Mutating a minibinder against an immunity protein 35 domain

The target was an immunity protein 35 domain-containing protein from Flavobacteriales.

Target sequence: MHTKEQARAKMQRFVDYQNNLIVWNGRGEPDVVIYDHLTEDHPFGWVFYWQVKNIKEDFSNFLAGNGPIIIERDTLNVYKMMTAISTEENIELYKKDKNKLLQLEEDQDGFFDPVNT

Starting binder sequence: PRIRVIKERPEEAEREAERIARERPPLAEAVMEVGGIRYYMLAYPDPETGRVDEVVVVTSSDDERLIRELANSFADLLR

This is the structural model for those sequences.
């Protein structure tokens, strides 16, 4: 029902929100981007990867815990993957029981976990 | 990918990572530091696909969750 462009637009807003968090947490300059060359197209929707644009050679600016984002084709609902398991394991978990993944909602103030708000 | 953890004292971890890399050259290497602890990362490809299918982590850390998070994030970077 939805297009990749609609999903990417939502993903871009997620990344913009993450960049705002980085700035106020004092972690450096906001430079988190979507890695478009890694974007996956699945029957259920899209998997987006995101990371600092220019990773330093000493990895001092490398993000950890930045799980890939699933955006559903039919709803544009947003699920964040767990980084303690692989992307492939996250996709199988999503297909089997997506309630185990963190679902995020978007409002005018950003993205939030509606279960723990 | 599969994550293999090799626990070493801080003063030996670099030497062990270098020995492993010499014996079995990785696709990519990284050294990450979190909370004053170093994590030496070695990524190895699936010979059929070229995608990372194993990450070896040499570290003194006992933080298994953080080790997995770092290794999976490193592997995703190399997809």
């Amino acid at each position: 029902m939805h297009t990749k462009e609609q999903a990417r637009a939502k993903m871009q807003r997620f990344v913009d929100y993450q960049n705002n968090l980085i700035v106020w947490n004092g972690r450096g300059e906001p430079d988190v981007v979507i890695y478009d060359h890694l974007t996956e197209d699945h029957p259920f929707g899209w998997v987006f990867y995101w990371q600092v644009k220019n990773i330093k050679e000493d990895f001092s600016n490398f993000l950890a815990g930045n799980g890939p984002i699933i955006i559903e084709r039919d709803t544009l609902n947003v699920y964040k993957m767990m980084t303690a398991i692989s992307t492939e394991e996250n996709i199988e978990l999503y297909k089997k029981d997506k309630n185990k993944l963190l679902q995020l909602e978007e409002d005018q103030d950003g993205f939030f976990d509606p279960v723990n708000t | 990918p599969r994550i293999r953890v090799i626990k070493e004292r801080p003063e030996e971890a670099e030497r062990e990572a270098e020995r492993i890399a010499r014996e079995r050259p990785p696709l990519a290497e990284a050294v990450m530091e979190v909370g004053g602890i170093r994590y030496y990362m070695l990524a190895y490809p699936d010979p059929e696909t070229g995608r990372v299918d194993e990450v070896v982590v040499v570290t003194s850390s006992d933080d298994e969750r953080l080790i997995r998070e770092l290794a999976n994030s490193f592997a995703d970077l190399l997809r």

Every structure and binding effect described here was a computational prediction, not a measurement.

The first design changed binder R to K at position 68, and relative to the starting sequence, predicted binding was essentially unchanged. Either side chain rested against target A84 from the binder's second helix, so that contact apparently did not require arginine. The starting sequence remained the incumbent, the best design so far.

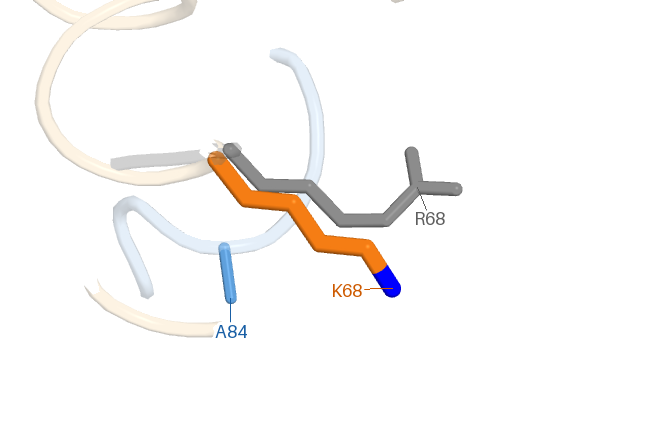
R to K at position 68 beside target A84, with the old side chain gray, the new one orange and target residues blue. The close-ups each come from a single predicted structure, whose polar contacts are dashed; the text goes by what most predictions agree on, which may be fewer bonds.

The binder was next altered by F to Y at position 74, also in the second helix, and its predicted grip tightened. Both rings lay against target F59. Tyrosine preserved the aromatic surface and added a hydroxyl, but no new contact explained the gain. This design became the incumbent.

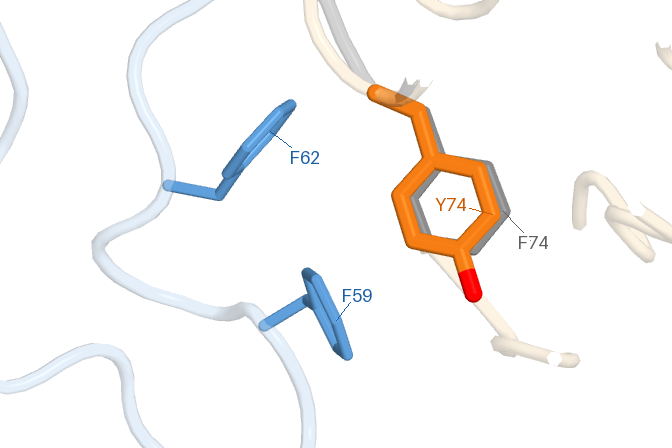
F to Y at position 74, with target F59 and F62.

Mutating L to I at position 77 made computed binding no different to speak of. From the second helix, leucine touched target Y35, I55 and F62, whereas isoleucine touched Y35, Q51 and F62. This largely hydrophobic patch seemed to accept either shape. The incumbent kept leucine.

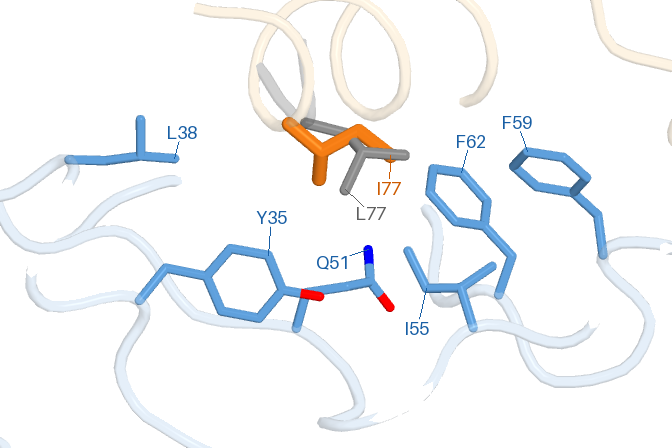
L to I at position 77, among target Y35, Q51, I55 and F62.

With A to M at position 30, in the binder's second strand, predicted binding deteriorated. Alanine sat against target F59. Methionine reached target F62 as well, but binder M32 lost its own contact with F59, suggesting that the longer side chain crowded its neighbor. Alanine stayed.

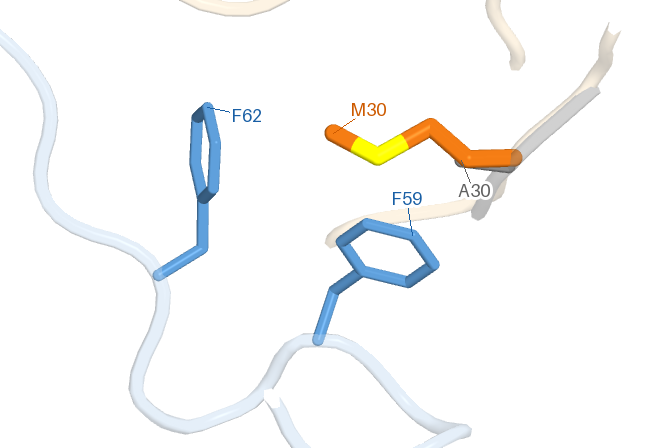
A to M at position 30, next to target F59 and F62.

The binder was then given R to W at position 79, its last residue, and its modelled grip loosened greatly. Arginine had formed salt bridges with target E40 and E88, and had both leaned on and hydrogen-bonded to target Y49. The mutant could not be placed reliably on the target, plausibly because a neutral ring could not pair with those acidic side chains. It was dropped.

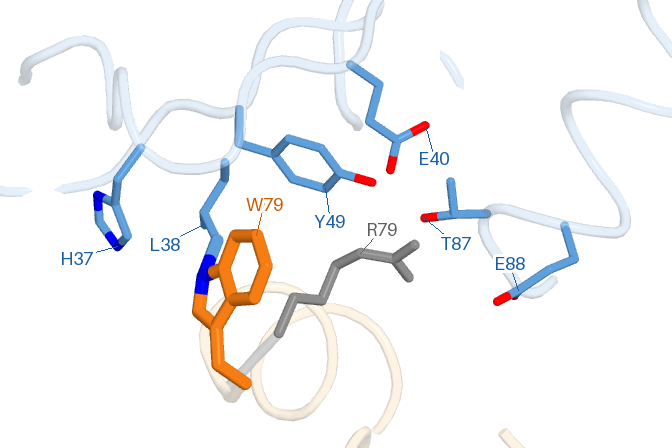
R to W at position 79, with target E40, Y49 and E88.

Changing D to N at position 76, in the second helix, made predicted binding stronger. Like aspartate, asparagine lay against target Y49 and hydrogen-bonded to target T87. Elsewhere, binder E69 gained contact with target A64, and binder S73 gained hydrogen bonds to target Q51 and the L63 backbone. Removing a negative charge while keeping size and polarity may have let the helix settle better. The new incumbent carried Y74 and N76.

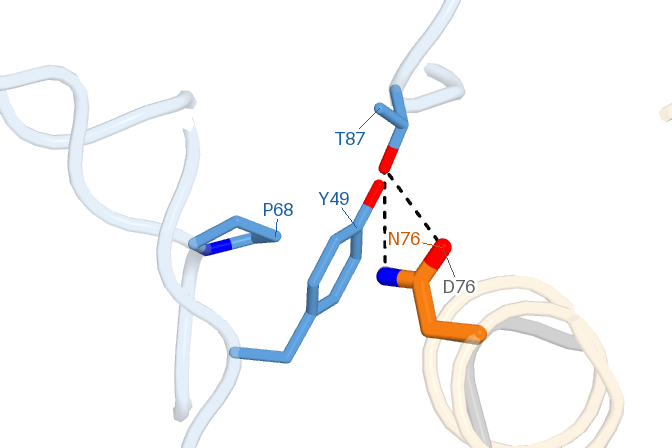
D to N at position 76, with target Y49, P68 and T87.

For E to W at position 69, predicted binding fell far below the incumbent's. Glutamate, in the second helix, had touched target A64 and T83 and hydrogen-bonded to the latter. No dependable model of the mutant complex emerged, so crowding by the ring and loss of that bond were only likely explanations. Glutamate was retained.

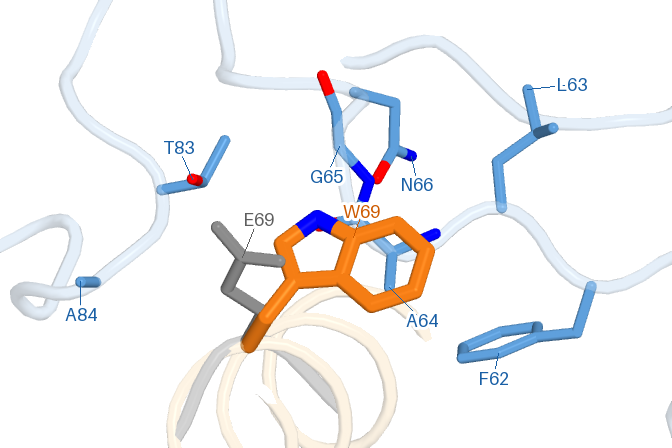
E to W at position 69, overlaid on the earlier design's pose near target A64, T83 and A84.

Another design put R to N at position 79, and the computed hold on the target weakened sharply. Asparagine only grazed target L38, giving up arginine's interactions with E40, E88 and Y49. Taken with the tryptophan result, this suggested that the binder's tail needed reach and positive charge together. Arginine stayed.

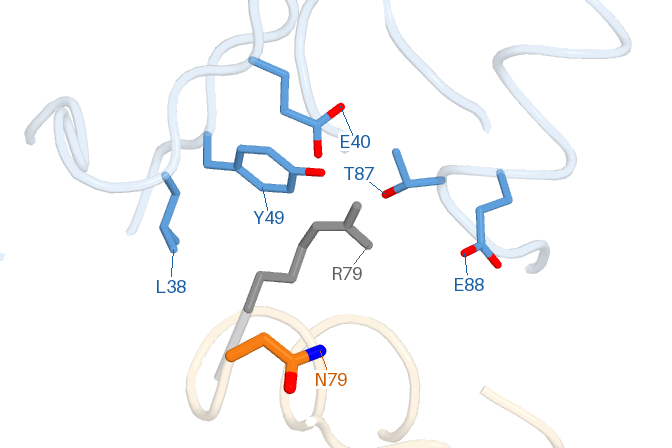
R to N at position 79, with target L38, E40, Y49 and E88.

Mutating A to Y at position 30 made expected binding much weaker. Where alanine had fitted against target F59, tyrosine left the binder without a trustworthy bound arrangement. As with methionine, the likely trouble was too little room, and the mutation was discarded.

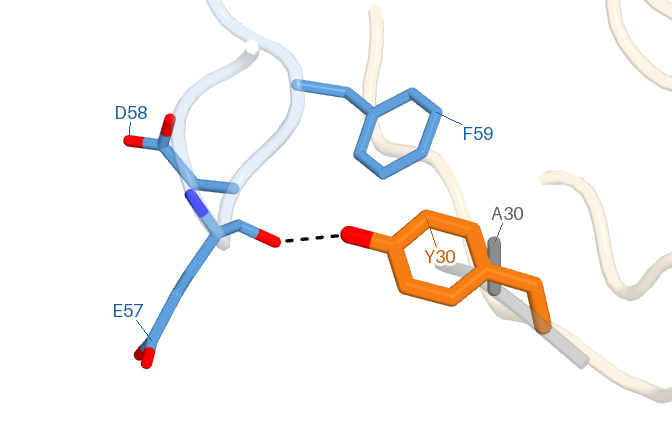
A to Y at position 30, near target E57, D58 and F59.

With L to F at position 70, predicted binding stayed about level with the incumbent's. Leucine contacted target A64 from the second helix, and phenylalanine contacted both A64 and F62. The ring seemed to fit, but its extra contact brought no clear benefit, so leucine was kept.

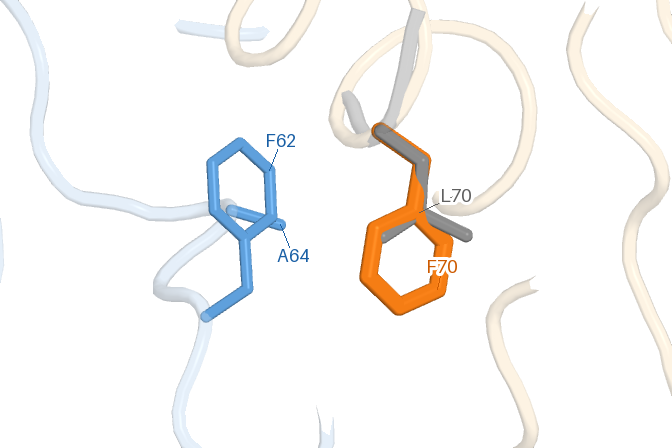
L to F at position 70, beside target F62 and A64.

The binder was altered by N to L at position 76, and its predicted grip slackened considerably. Leucine still met target Y49 and added P68, but could not hydrogen-bond to T87. Binder E69 also lost target A64, while binder N72 and S73 lost hydrogen bonds to the target's I85 backbone and Q51, respectively. Similar size without polarity was apparently insufficient, and asparagine stayed.

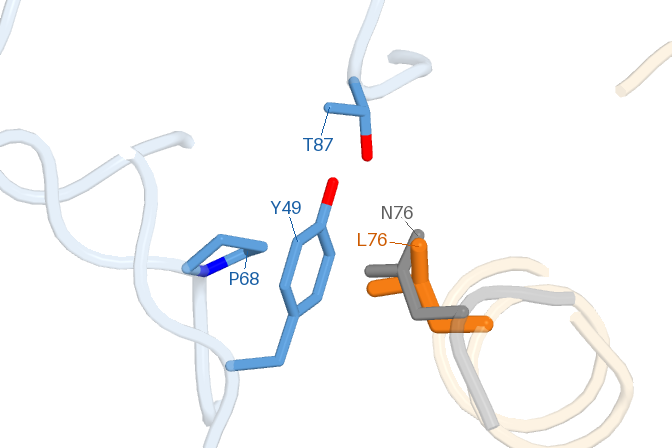
N to L at position 76, with target Y49, P68 and T87.

Changing L to S at position 77 made modelled binding far weaker. Leucine had nestled against target Y35 and I55, whereas serine touched only F62. Binder S73 traded its hydrogen bonds with target Q51 and the L63 backbone for bonding to the G65 backbone, and binder E69 lost target A64. Since isoleucine had been tolerated, the site probably needed hydrophobic bulk. The incumbent stood.

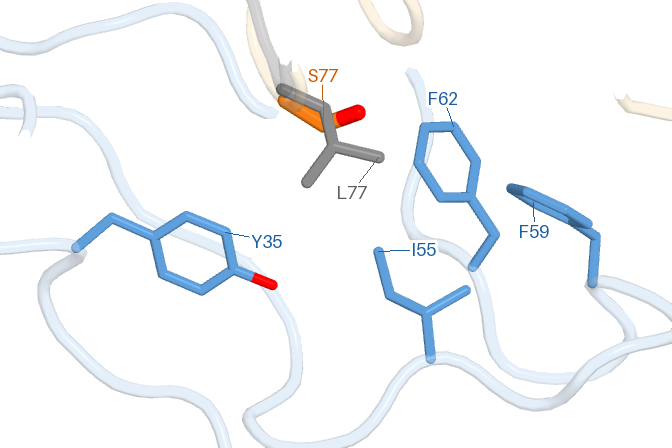
L to S at position 77, among target Y35, I55, F59 and F62.

For N to Y at position 76, predicted binding deteriorated severely. Tyrosine lay against target Y49 and P68 but lacked asparagine's hydrogen bond to T87. Binder E69 lost its contact with target A64 and its bond to T83, and binder S73 lost its bond to target Q51. As with leucine, added packing did not seem to compensate, and the design was set aside.

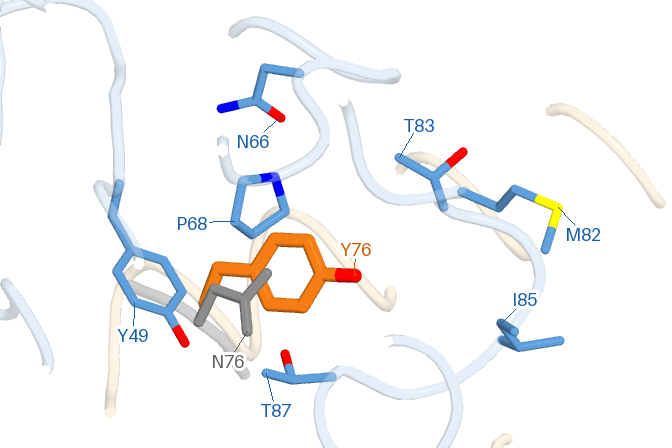
N to Y at position 76, with target Y49, P68, T83 and T87.

The next design carried E to F at position 69, which greatly loosened the computed grip. Glutamate's fit against target A64 and T83 gave way to a complex too uncertain to interpret. Phenylalanine echoed tryptophan, although neither separated the cost of a bulky ring from that of losing glutamate's charge and hydrogen bond. Glutamate remained.

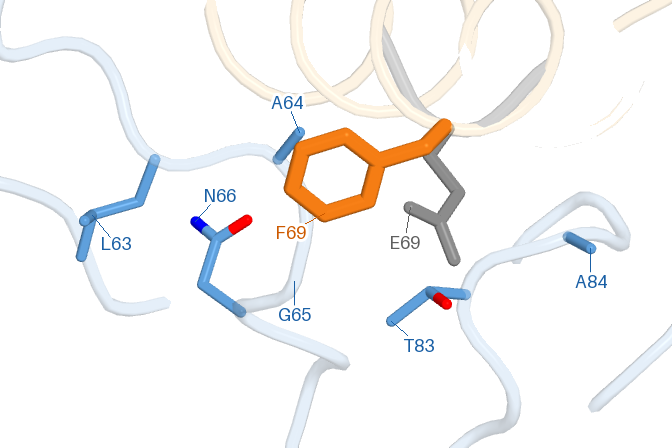
E to F at position 69, overlaid on the earlier design's pose near target A64, T83 and A84.

Mutating N to K at position 76 made predicted binding much weaker, and the binder could not be positioned with any certainty. Lysine's long, charged side chain was probably a poor substitute for a compact amide against target Y49 and T87. The earlier gain from removing aspartate therefore did not imply a preference for positive charge. Asparagine was kept.

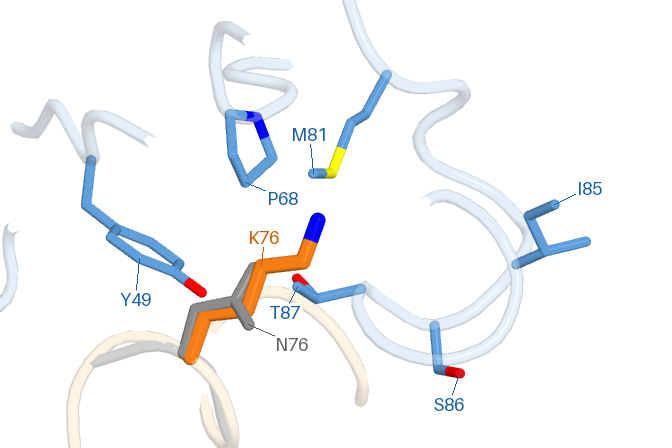
N to K at position 76, overlaid on the earlier design's pose near target Y49, P68 and T87.

With Y to L at position 74, expected binding dropped steeply. Tyrosine had rested on target F59, while leucine merely brushed F62. Binder E69 lost its contact with target A64 and its hydrogen bond to T83, and binder S73 no longer bonded to target Q51. Because phenylalanine had also reached F59, an aromatic ring appeared to matter more than hydrophobicity alone. Tyrosine stayed.

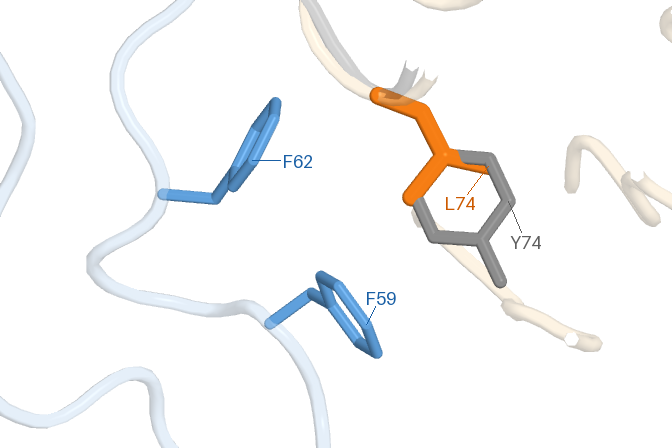
Y to L at position 74, with target F59 and F62.

The binder was altered by N to W at position 76, and its predicted hold loosened. Tryptophan spread across target Y49, N66, G67, P68 and T83 and preserved the hydrogen bond to T87. Binder S73 gained a bond to the target's G65 backbone, and binder R79 gained contact with target T87. However, binder E69 and L70 lost target A64, and binder N72 lost its bond to the target's I85 backbone. Keeping the T87 bond may explain why tryptophan cost less than leucine, tyrosine or lysine, but the incumbent stood.

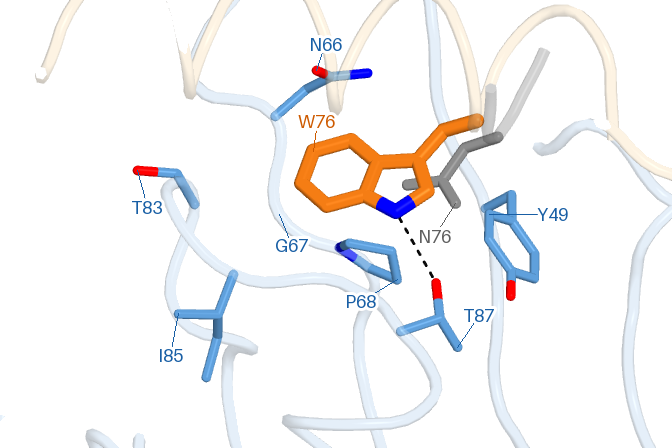
N to W at position 76, with target Y49, N66, G67, P68, T83 and T87.

Changing M to K at position 32, in the second strand, made predicted binding stronger. Methionine had lain against target F59 and F62. Lysine kept the F59 contact and hydrogen-bonded to the backbone of target F59, S60 and F62. Its hydrocarbon stem probably supplied packing while its amino group engaged the loop's carbonyls. Binder L70 also gained contact with target F62, as did binder L77 with target F59. This design became the incumbent.

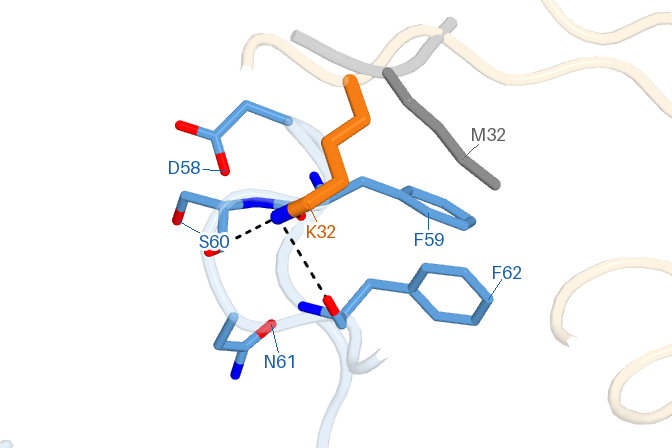
M to K at position 32, beside target F59, S60 and F62.

The best design overall combined K32, Y74 and N76, and was predicted to bind far better than the starting binder.

Final sequence: PRIRVIKERPEEAEREAERIARERPPLAEAVKEVGGIRYYMLAYPDPETGRVDEVVVVTSSDDERLIRELANSYANLLR

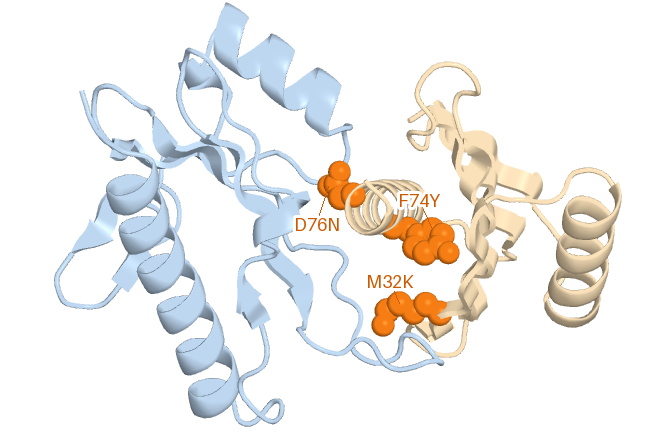
The whole final complex, with the target pale blue, the binder pale orange and side chains that differ from the start as orange spheres.

The predictions favored a binder whose second helix carried most of the interface, with its second strand helping to hold the target loop around F59 and F62. On the binder, that meant a small residue at 30, lysine at 32 to reach the loop backbone, and an aromatic ring at 74, preferably tyrosine. Position 77 needed a hydrophobic side chain such as leucine or isoleucine against target Y35.

The favored polar residues were glutamate at binder position 69 against target T83, a compact neutral amide at 76 bonding to target T87, and arginine at 79 pairing with target E40 and E88. Binder N72 and S73 added hydrogen bonds but were never mutated, while positions 68 and 70 tolerated conservative changes.

The predictions argued against enlarging binder position 30, putting aromatic rings at 69, shrinking 74 or 77, placing bulky, greasy or charged residues at 76, and giving up arginine at 79. Touching more of the target did not help when it came at the expense of existing contacts.